# Shaping a nanobody against CyaY

The starting design is a nanobody of 113 residues, with no reliable predicted position on its target, the bacterial iron donor protein CyaY.

Target sequence: MSSEGISERDFERAADDTLRLLERALDGVDGLEVDLQMGVLTVEFGDGTKYVINSHRAARQIWMAAERTAWHFDPREGGARWQASKDGAELWTTVEGVLSRKLGSPVELPR

Starting nanobody: QVQLQESGGGLVQPGGSLRLSCAASGTISDLYELGWYRQAPGKERELVASIFIDDSTYYAESVEGRFTISRDNVKNTLYLQMNSLKPEDTAMYYCRDMVRDSWGQGTQVTVSS

In silico complex, binder last:
Amino acid sequence: MSSEGISERDFERAADDTLRLLERALDGVDGLEVDLQMGVLTVEFGDGTKYVINSHRAARQIWMAAERTAWHFDPREGGARWQASKDGAELWTTVEGVLSRKLGSPVELPR
Amino acid sequence: QVQLQESGGGLVQPGGSLRLSCAASGTISDLYELGWYRQAPGKERELVASIFIDDSTYYAESVEGRFTISRDNVKNTLYLQMNSLKPEDTAMYYCRDMVRDSWGQGTQVTVSS
């Protein structure tokens, strides 16, 4: 579903909050390094591979790139939840999935 | 360390077309997001279009339907095809590796009769 109706300001606040929460959660995961600068959350692995999660203000979406593919998440409930426009996948579950595959063991992020 | 160099700008009449190119010094197929920005005199730099690693594209509302972003992973080049140009499209256009925050030096586009 489109993110129409959320203001740019409300989107920026919700996306920033979400990226900061993700950074904190990811900081506790062994086998990766996380960094958040200027709205771009980067996850780097020991082999030099990077995944990225960032916000796109004009699109009012959070975008994620991993596994040579991408997800585009729309805000739901004013940004309390984020769901991929393509298939409805939830942001945190998607992150857990890509990390579990990359690291070779289950990853559950504290919410 | 990808270095970016734009080309293809110029003077064009309203309704005309230009194709901007951004040559990269390294492999772009591994770059997660590349974009074109523009800055008109006295205005803030704005995102015009971006392309993600899966070839998903984003366009600013002001250029939707007129501009097309694309890339050639063999030539390591990002493109912006600009059709139906308007005087308000006049700006310095920049390409950017949006993950590493690397910018080209810009190419000028001027749309006037």
């Amino acid at each position: 579903m489109s993110s129409e109706g959320i203001s740019e300001r409300d989107f920026e606040r919700a996306a920033d909050d979400t990226l900061r929460l993700l950074e904190r959660a990811l900081d506790g995961v062994d086998g990766l390094e996380v960094d958040l600068q200027m709205g771009v959350l980067t996850v780097e692995f020991g082999d030099g591979t990077k995944y990225v999660i960032n916000s796109h203000r004009a699109a009012r979406q959070i975008w994620m790139a991993a596994e040579r593919t991408a997800w585009h998440f729309d805000p739901r409930e004013g940004g309390a939840r984020w769901q991929a426009s393509k298939d409805g996948a939830e942001l945190w579950t998607t992150v857990e999935g890509v990390l579990s595959r990359k690291l070779g063991s289950p990853v559950e992020l504290p919410r | 360390q990808v270095q970016l160099q734009e080309s293809g700008g110029g003077l064009v009449q309203p309704g005309g077309s230009l194709r901007l190119s951004c040559a990269a010094s390294g492999t772009i197929s591994d770059l997660y997001e590349l974009g074109w920005y523009r800055q008109a005199p006295g205005k803030e730099r704005e995102l015009v279009a971006s392309i993600f690693i899966d070839d998903s594209t984003y366009y600013a509302e002001s250029v939707e339907g007129r501009f097309t972003i694309s890339r050639d992973n063999v030539k390591n080049t990002l493109y912006l095809q600009m059709n139906s140009l308007k005087p308000e499209d006049t700006a310095m256009y920049y390409c950017r590796d949006m993950v590493r925050d690397s910018w080209g030096q810009g190419t000028q586009v001027t749309v006037s009769s």

All structures and binding changes here come from computer predictions of the interface, and none is measured. Residues are numbered straight along each chain, without an antibody numbering scheme. Each mutant carries one replacement and is compared with the incumbent, the best design so far.

## 1. D54→I

The nanobody's D54 lies in CDR2 and has no dependable contacts in the starting model. True or false: the D54→I mutant is predicted to bind less tightly than the incumbent.

True, and it is dropped. Isoleucine exchanges a negative charge for a branched hydrocarbon, but the pose remains uncertain, so contacts cannot explain the loss.

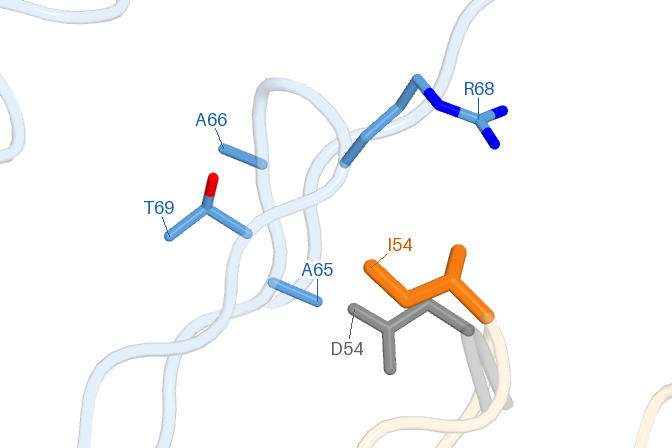
D54→I near target A65, A66, R68 and T69, with the old binder laid onto the new pose, the old side chain gray, the new one orange and target residues blue. Dashes in these pictures mark polar contacts in a single prediction; some don't hold up in repeat predictions, and the text doesn't count them.

## 2. D54→S

Serine offers a small, uncharged hydroxyl in place of the same aspartate, whose partners are unknown. Is D54→S a favorable change for predicted binding?

No, it is unfavorable, and D54 stays. The nanobody again finds no settled position, leaving the cause open.

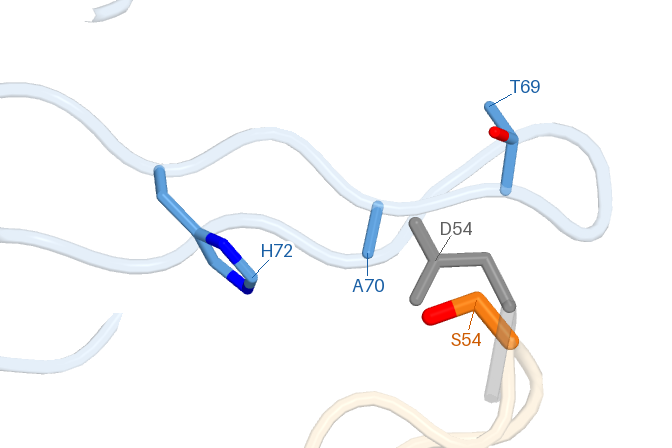
D54→S with target T69, A70 and H72.

## 3. R100→S

In the nanobody's CDR3, R100 is long and positively charged, with no established partner. True or false: R100→S would cost the binder some predicted binding.

False; predicted binding is about the same, and the incumbent stands. The pose is still unresolved. The arginine seems to contribute little that serine cannot.

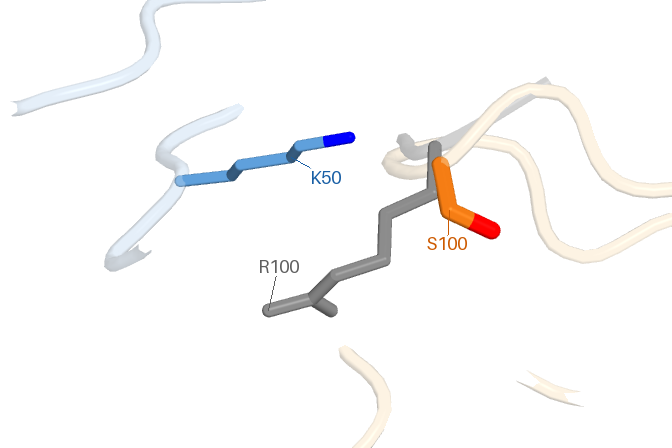
R100→S near target K50, with the old binder laid onto the new pose.

## 4. R100→Y

Here that same unplaced arginine gives way to an aromatic ring with a hydroxyl. Would R100→Y count as an affinity-maturing change in the model?

Yes, predicted affinity rises, and this mutant becomes the incumbent. The nanobody now has a defined pose, in which Y100 rests against target K50 and hydrogen-bonds to the backbone of G48 and K50. A ring can lie along lysine's hydrocarbon stem while the hydroxyl reaches a strand's backbone, a combination that probably helps anchor the loop.

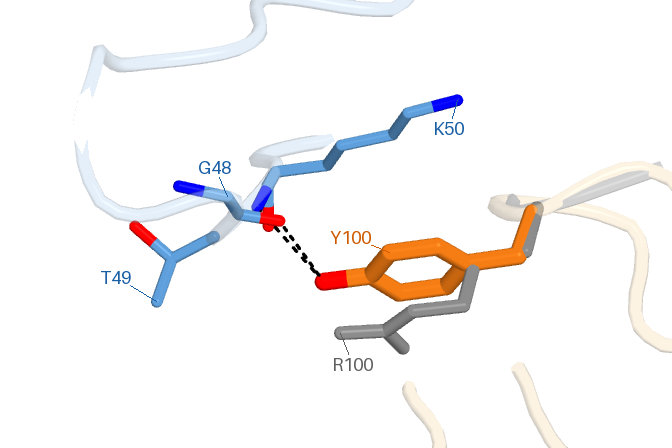
R100→Y with target G48, T49 and K50, the old binder laid onto the new pose.

## 5. Y58→D

The nanobody's Y58, in CDR2, leans against target H56 and A58. True or false: the Y58→D mutant is expected to bind less tightly than the incumbent.

False; it is predicted to bind more tightly, and D58 joins Y100 in the incumbent. The aspartate stays against target H56, adding hydrogen bonds to that histidine and to the backbone of R57. This spot at the start of a target helix appears to reward a compact hydrogen-bond acceptor over a bulky ring.

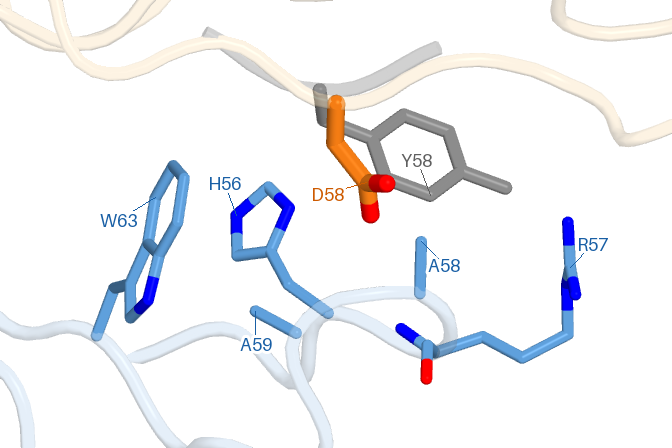
Y58→D with target H56, R57, A58, A59 and W63.

## 6. V99→T

In CDR3, the nanobody's V99 nestles against target K50 and V52. Threonine has nearly the same shape, with a hydroxyl for one methyl group. Does the model regard V99→T as favorable for binding?

No, it is strongly unfavorable, and valine stays. The whole pose becomes unreliable. The likely reason is that a hydroxyl gives up water to enter this nonpolar contact and gets little in return.

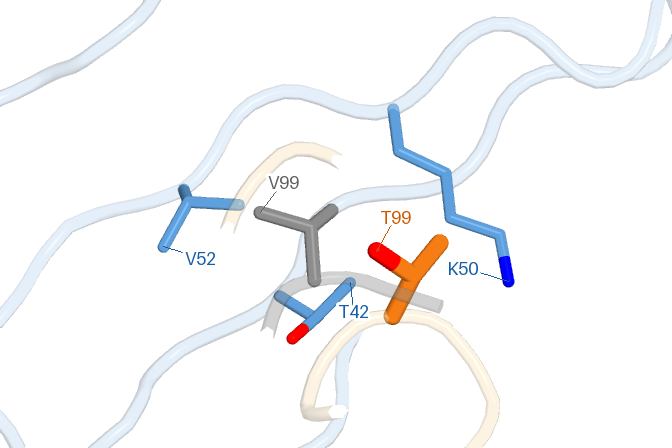
V99→T with target T42, K50 and V52.

## 7. D30→W

The nanobody's D30, in CDR1, forms a salt bridge with R68 in a target loop. True or false: D30→W would cost some predicted binding.

True, a great deal is lost, and the mutant is set aside. W30 makes no consistent contact with the target. Tryptophan can stack against arginine, but here it apparently removes an important charge pair and supplies nothing in its place.

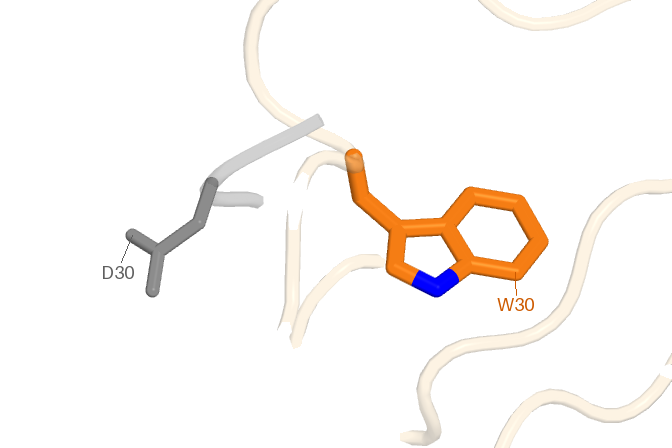
D30→W, with the old binder laid onto the new pose and no target residue close enough to be drawn.

## 8. F52→K

The nanobody's F52, in CDR2, sits among target V52, W63, M64, A65 and A70. Would F52→K be expected to mature affinity?

No, predicted affinity erodes sharply, and F52 remains. With lysine, the model cannot place the nanobody with confidence. The patch is largely hydrophobic, so a flexible, charged chain is probably a poor substitute for a flat nonpolar ring.

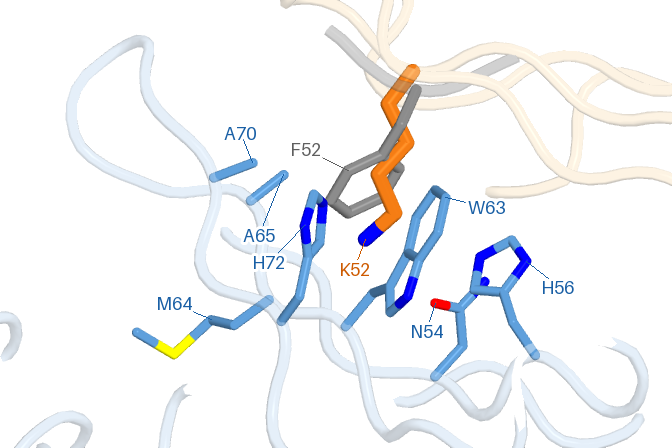
F52→K with target N54, H56, W63, M64, A65, A70 and H72.

## 9. E33→D

In CDR1, the nanobody's E33 hydrogen-bonds to target N54 and H56. Aspartate keeps the charge but is one carbon shorter. True or false: the E33→D mutant binds less tightly than the incumbent in the model.

True, so glutamate is kept. D33 holds the bond to target N54 but loses H56, and a new contact between the nanobody's M98 and target V40 does not compensate. Glutamate's extra reach seems necessary to engage both partners.

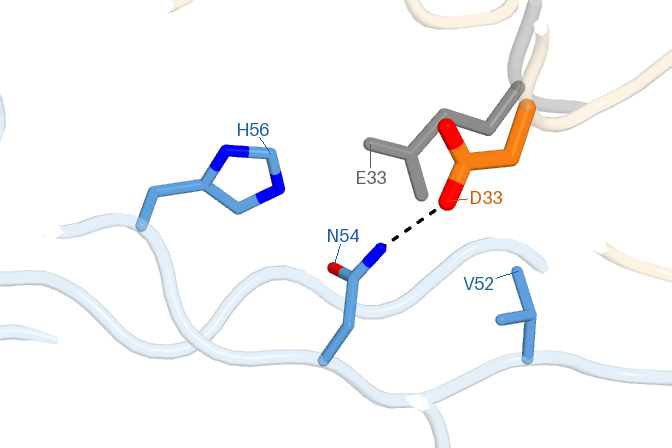
E33→D with target V52, N54 and H56.

## 10. Y59→D

The nanobody's Y59, at the end of CDR2, only grazes target R57 and A58. Is Y59→D predicted to be favorable for binding?

Yes, and D59 is carried forward with D58 and Y100. It forms a salt bridge with target R57 and bonds to that residue through its own backbone. Next door, the nanobody's D58 gains a hydrogen bond to the backbone of target A58. Turning a marginal contact into a charge pair plausibly accounts for the gain.

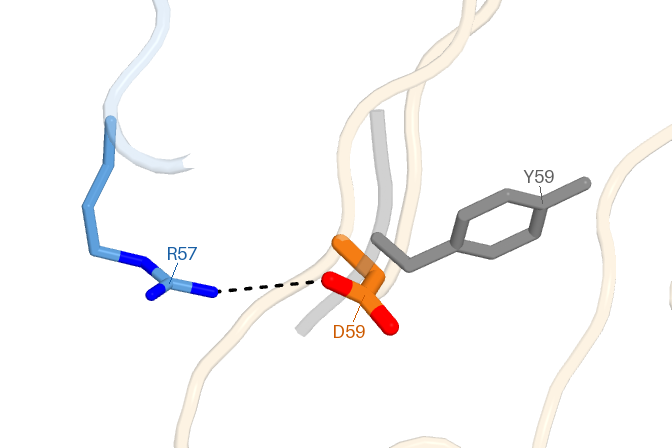
Y59→D with target R57.

## 11. Y32→P

The nanobody's Y32, in CDR1, lies against target Y51, V52, A65, A66 and R68, and hydrogen-bonds to the backbone of E67 and R68. True or false: Y32→P would give up some computed binding.

True, predicted binding falls, and tyrosine stays. P32 touches only target V52, and the neighboring nanobody residue E33 no longer presses against target N54. Proline lacks both the broad ring and the hydroxyl, which likely explains the loss; it may also constrain the loop.

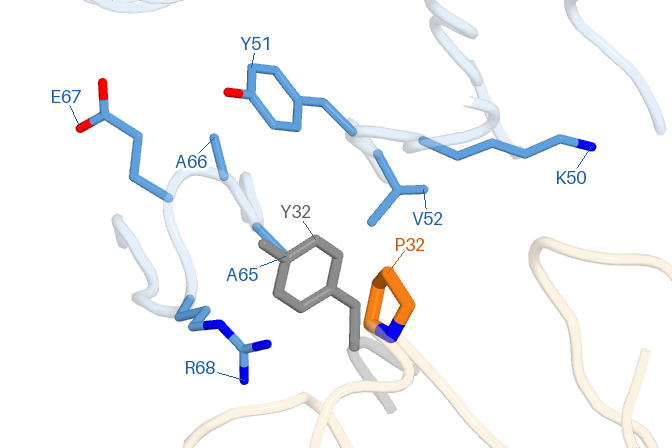
Y32→P with target K50, Y51, V52, A65, A66, E67 and R68.

## 12. D54→T

In the incumbent's pose, the nanobody's D54 touches target A70 and hydrogen-bonds to H72. Would D54→T be an affinity-maturing change in the prediction?

No, predicted affinity stays flat, and D54 is retained. T54 preserves the bond to target H72 but not the A70 contact, while the nanobody's F52 slips off target V52. The charge therefore looks dispensable in this setting. Yet serine fared worse in the starting design, so a hydroxyl alone is no guarantee.

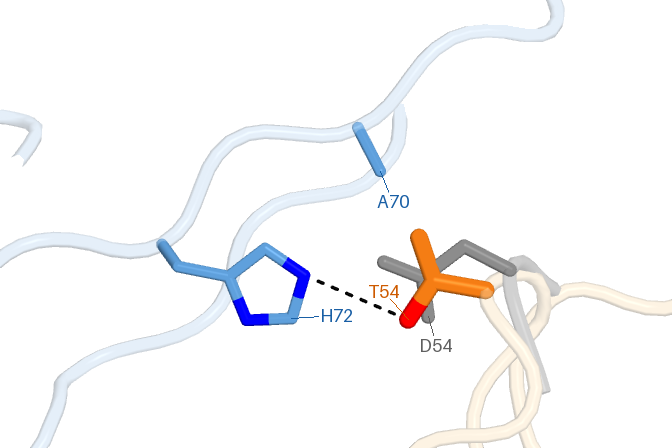
D54→T with target A70 and H72.

## 13. M98→I

In CDR3, the nanobody's M98 merely brushes target V40, T42 and N54. True or false: the M98→I mutant is modelled as binding less tightly than the incumbent.

False; it is predicted to bind more tightly and becomes the incumbent. I98 fits against target V40, where a stiffer, branched side chain may sit better than flexible methionine.

Other contacts shift too, so the gain may not be wholly local. The nanobody's S56 gains a hydrogen bond to target H72, and its framework E64 a salt bridge with R57. Its Y32, E33 and Y37 lose close contact with target V52, N54 and M38, respectively.

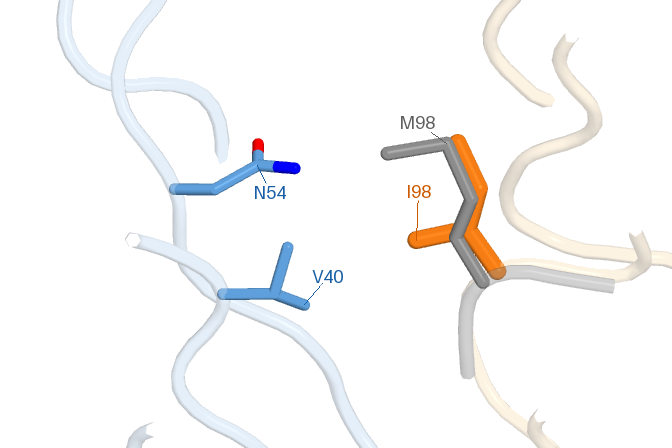
M98→I with target V40 and N54.

## 14. F52→W

The nanobody's F52 still occupies the patch formed by target V52, W63, M64, A65 and A70. Does the larger ring of F52→W favor predicted binding?

No, it is unfavorable, and phenylalanine stays. W52 keeps most of the patch, leaves A70, reaches N54 and H56, and hydrogen-bonds to H56. The nanobody's I53 also meets target T69. However, its E33 loses the bond to target H56, and its E64 loses the bridge to R57. The extra bulk seems to win contacts at the expense of useful existing ones.

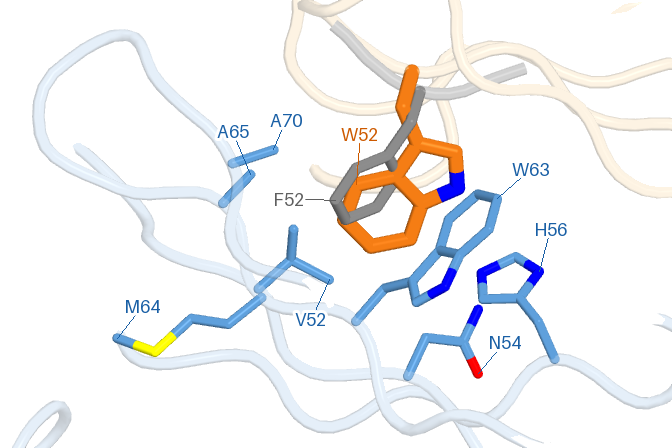
F52→W with target V52, N54, H56, W63, M64, A65 and A70.

## 15. F52→D

Now a short, acidic side chain replaces the nanobody's F52 in that same hydrophobic patch. True or false: F52→D is expected to cost binding.

True, the predicted loss is large, and the mutant is discarded. D52 retains only target W63 from the patch and hydrogen-bonds to H72.

Around it, the nanobody's S50 bonds to target H56, I53 touches T69, and D54 switches its bond from H72 to T69. The nanobody's D58 loses its bonds to the backbone of target R57 and A58. Taken with lysine and tryptophan, this suggests that the site needs a nonpolar group of about phenylalanine's size.

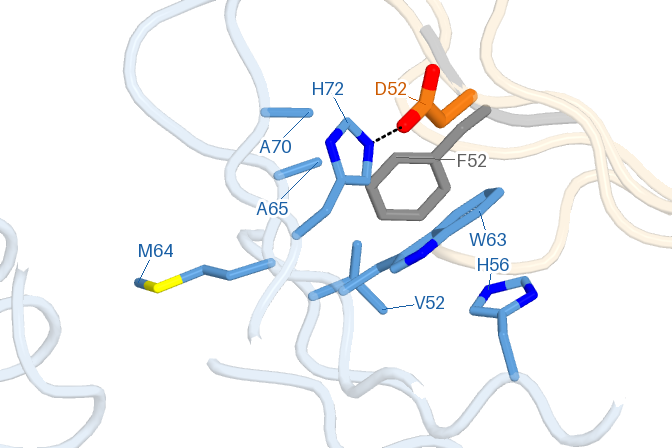
F52→D with target V52, H56, W63, M64, A65, A70 and H72.

## 16. Y100→S

The nanobody's Y100 lies along target K50 and bonds to the backbone of G48 and K50. Would the model count Y100→S as affinity-maturing?

No, predicted affinity erodes, and Y100 is kept. S100 makes only glancing contact with target K50 and neither hydrogen bond. Serine was about level with arginine earlier, and both trail tyrosine, which points to the value of a ring that carries its hydroxyl far enough out.

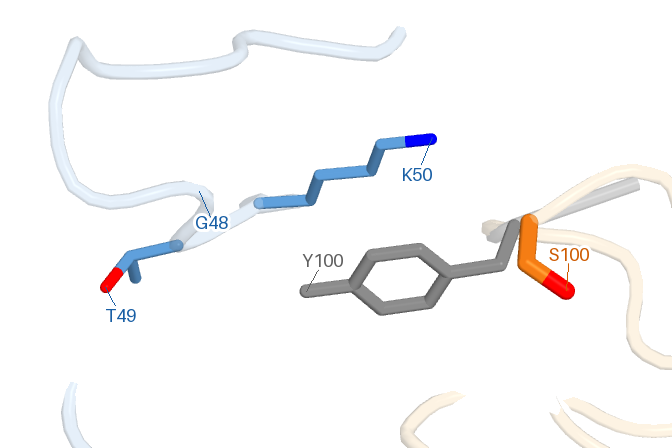
Y100→S with target G48, T49 and K50.

## 17. S56→M

In CDR2, the nanobody's S56 touches target W63 and hydrogen-bonds to H72. True or false: the S56→M mutant is predicted to bind less tightly than the incumbent.

False; predicted binding is roughly equal, and the incumbent stands. M56 rests against target W63 and H72 without the hydrogen bond, and the nanobody's Y32 regains contact with target V52. Added nonpolar contact may offset the missing bond.

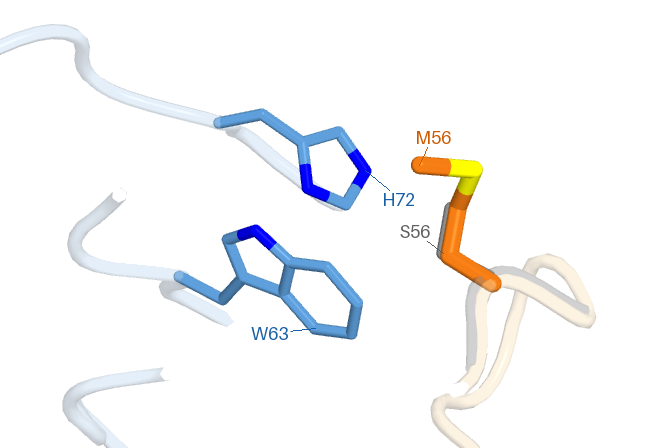
S56→M with target W63 and H72.

## What CyaY asks of a binder

The best design is the mutant from trial 13, carrying Y58→D/Y59→D/M98→I/R100→Y. It is predicted to bind far better than the start, and its modelled interface is confident.

Final nanobody: QVQLQESGGGLVQPGGSLRLSCAASGTISDLYELGWYRQAPGKERELVASIFIDDSTDDAESVEGRFTISRDNVKNTLYLQMNSLKPEDTAMYYCRDIVYDSWGQGTQVTVSS

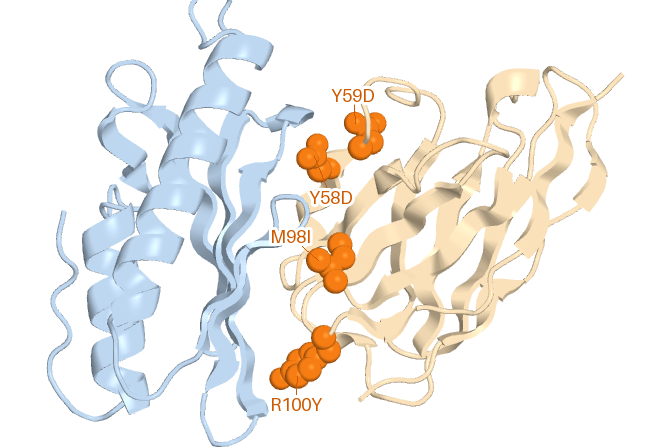
The whole final complex, with the target pale blue, the binder pale orange and the side chains that differ from the start as orange spheres.

The predictions favor closely fitted nonpolar side chains against the target's strands. That means phenylalanine at nanobody position 52 for the patch around target W63, isoleucine at 98 for V40, and valine at 99 for K50 and V52. Tyrosines at nanobody positions 32 and 100 combine surface contact with bonds to the target backbone.

Around this core, they favor well-placed acids on the nanobody: D30 for target R68, E33 for N54 and H56, D58 for H56 and the adjoining backbone, and D59 for R57. Nanobody positions 54 and 56 allow some latitude, tolerating threonine and methionine, respectively.

The predictions argue against charge or extra bulk at nanobody position 52, a hydroxyl at 99, a shorter acid at 33, removing the acid at 30, and shrinking either interface tyrosine.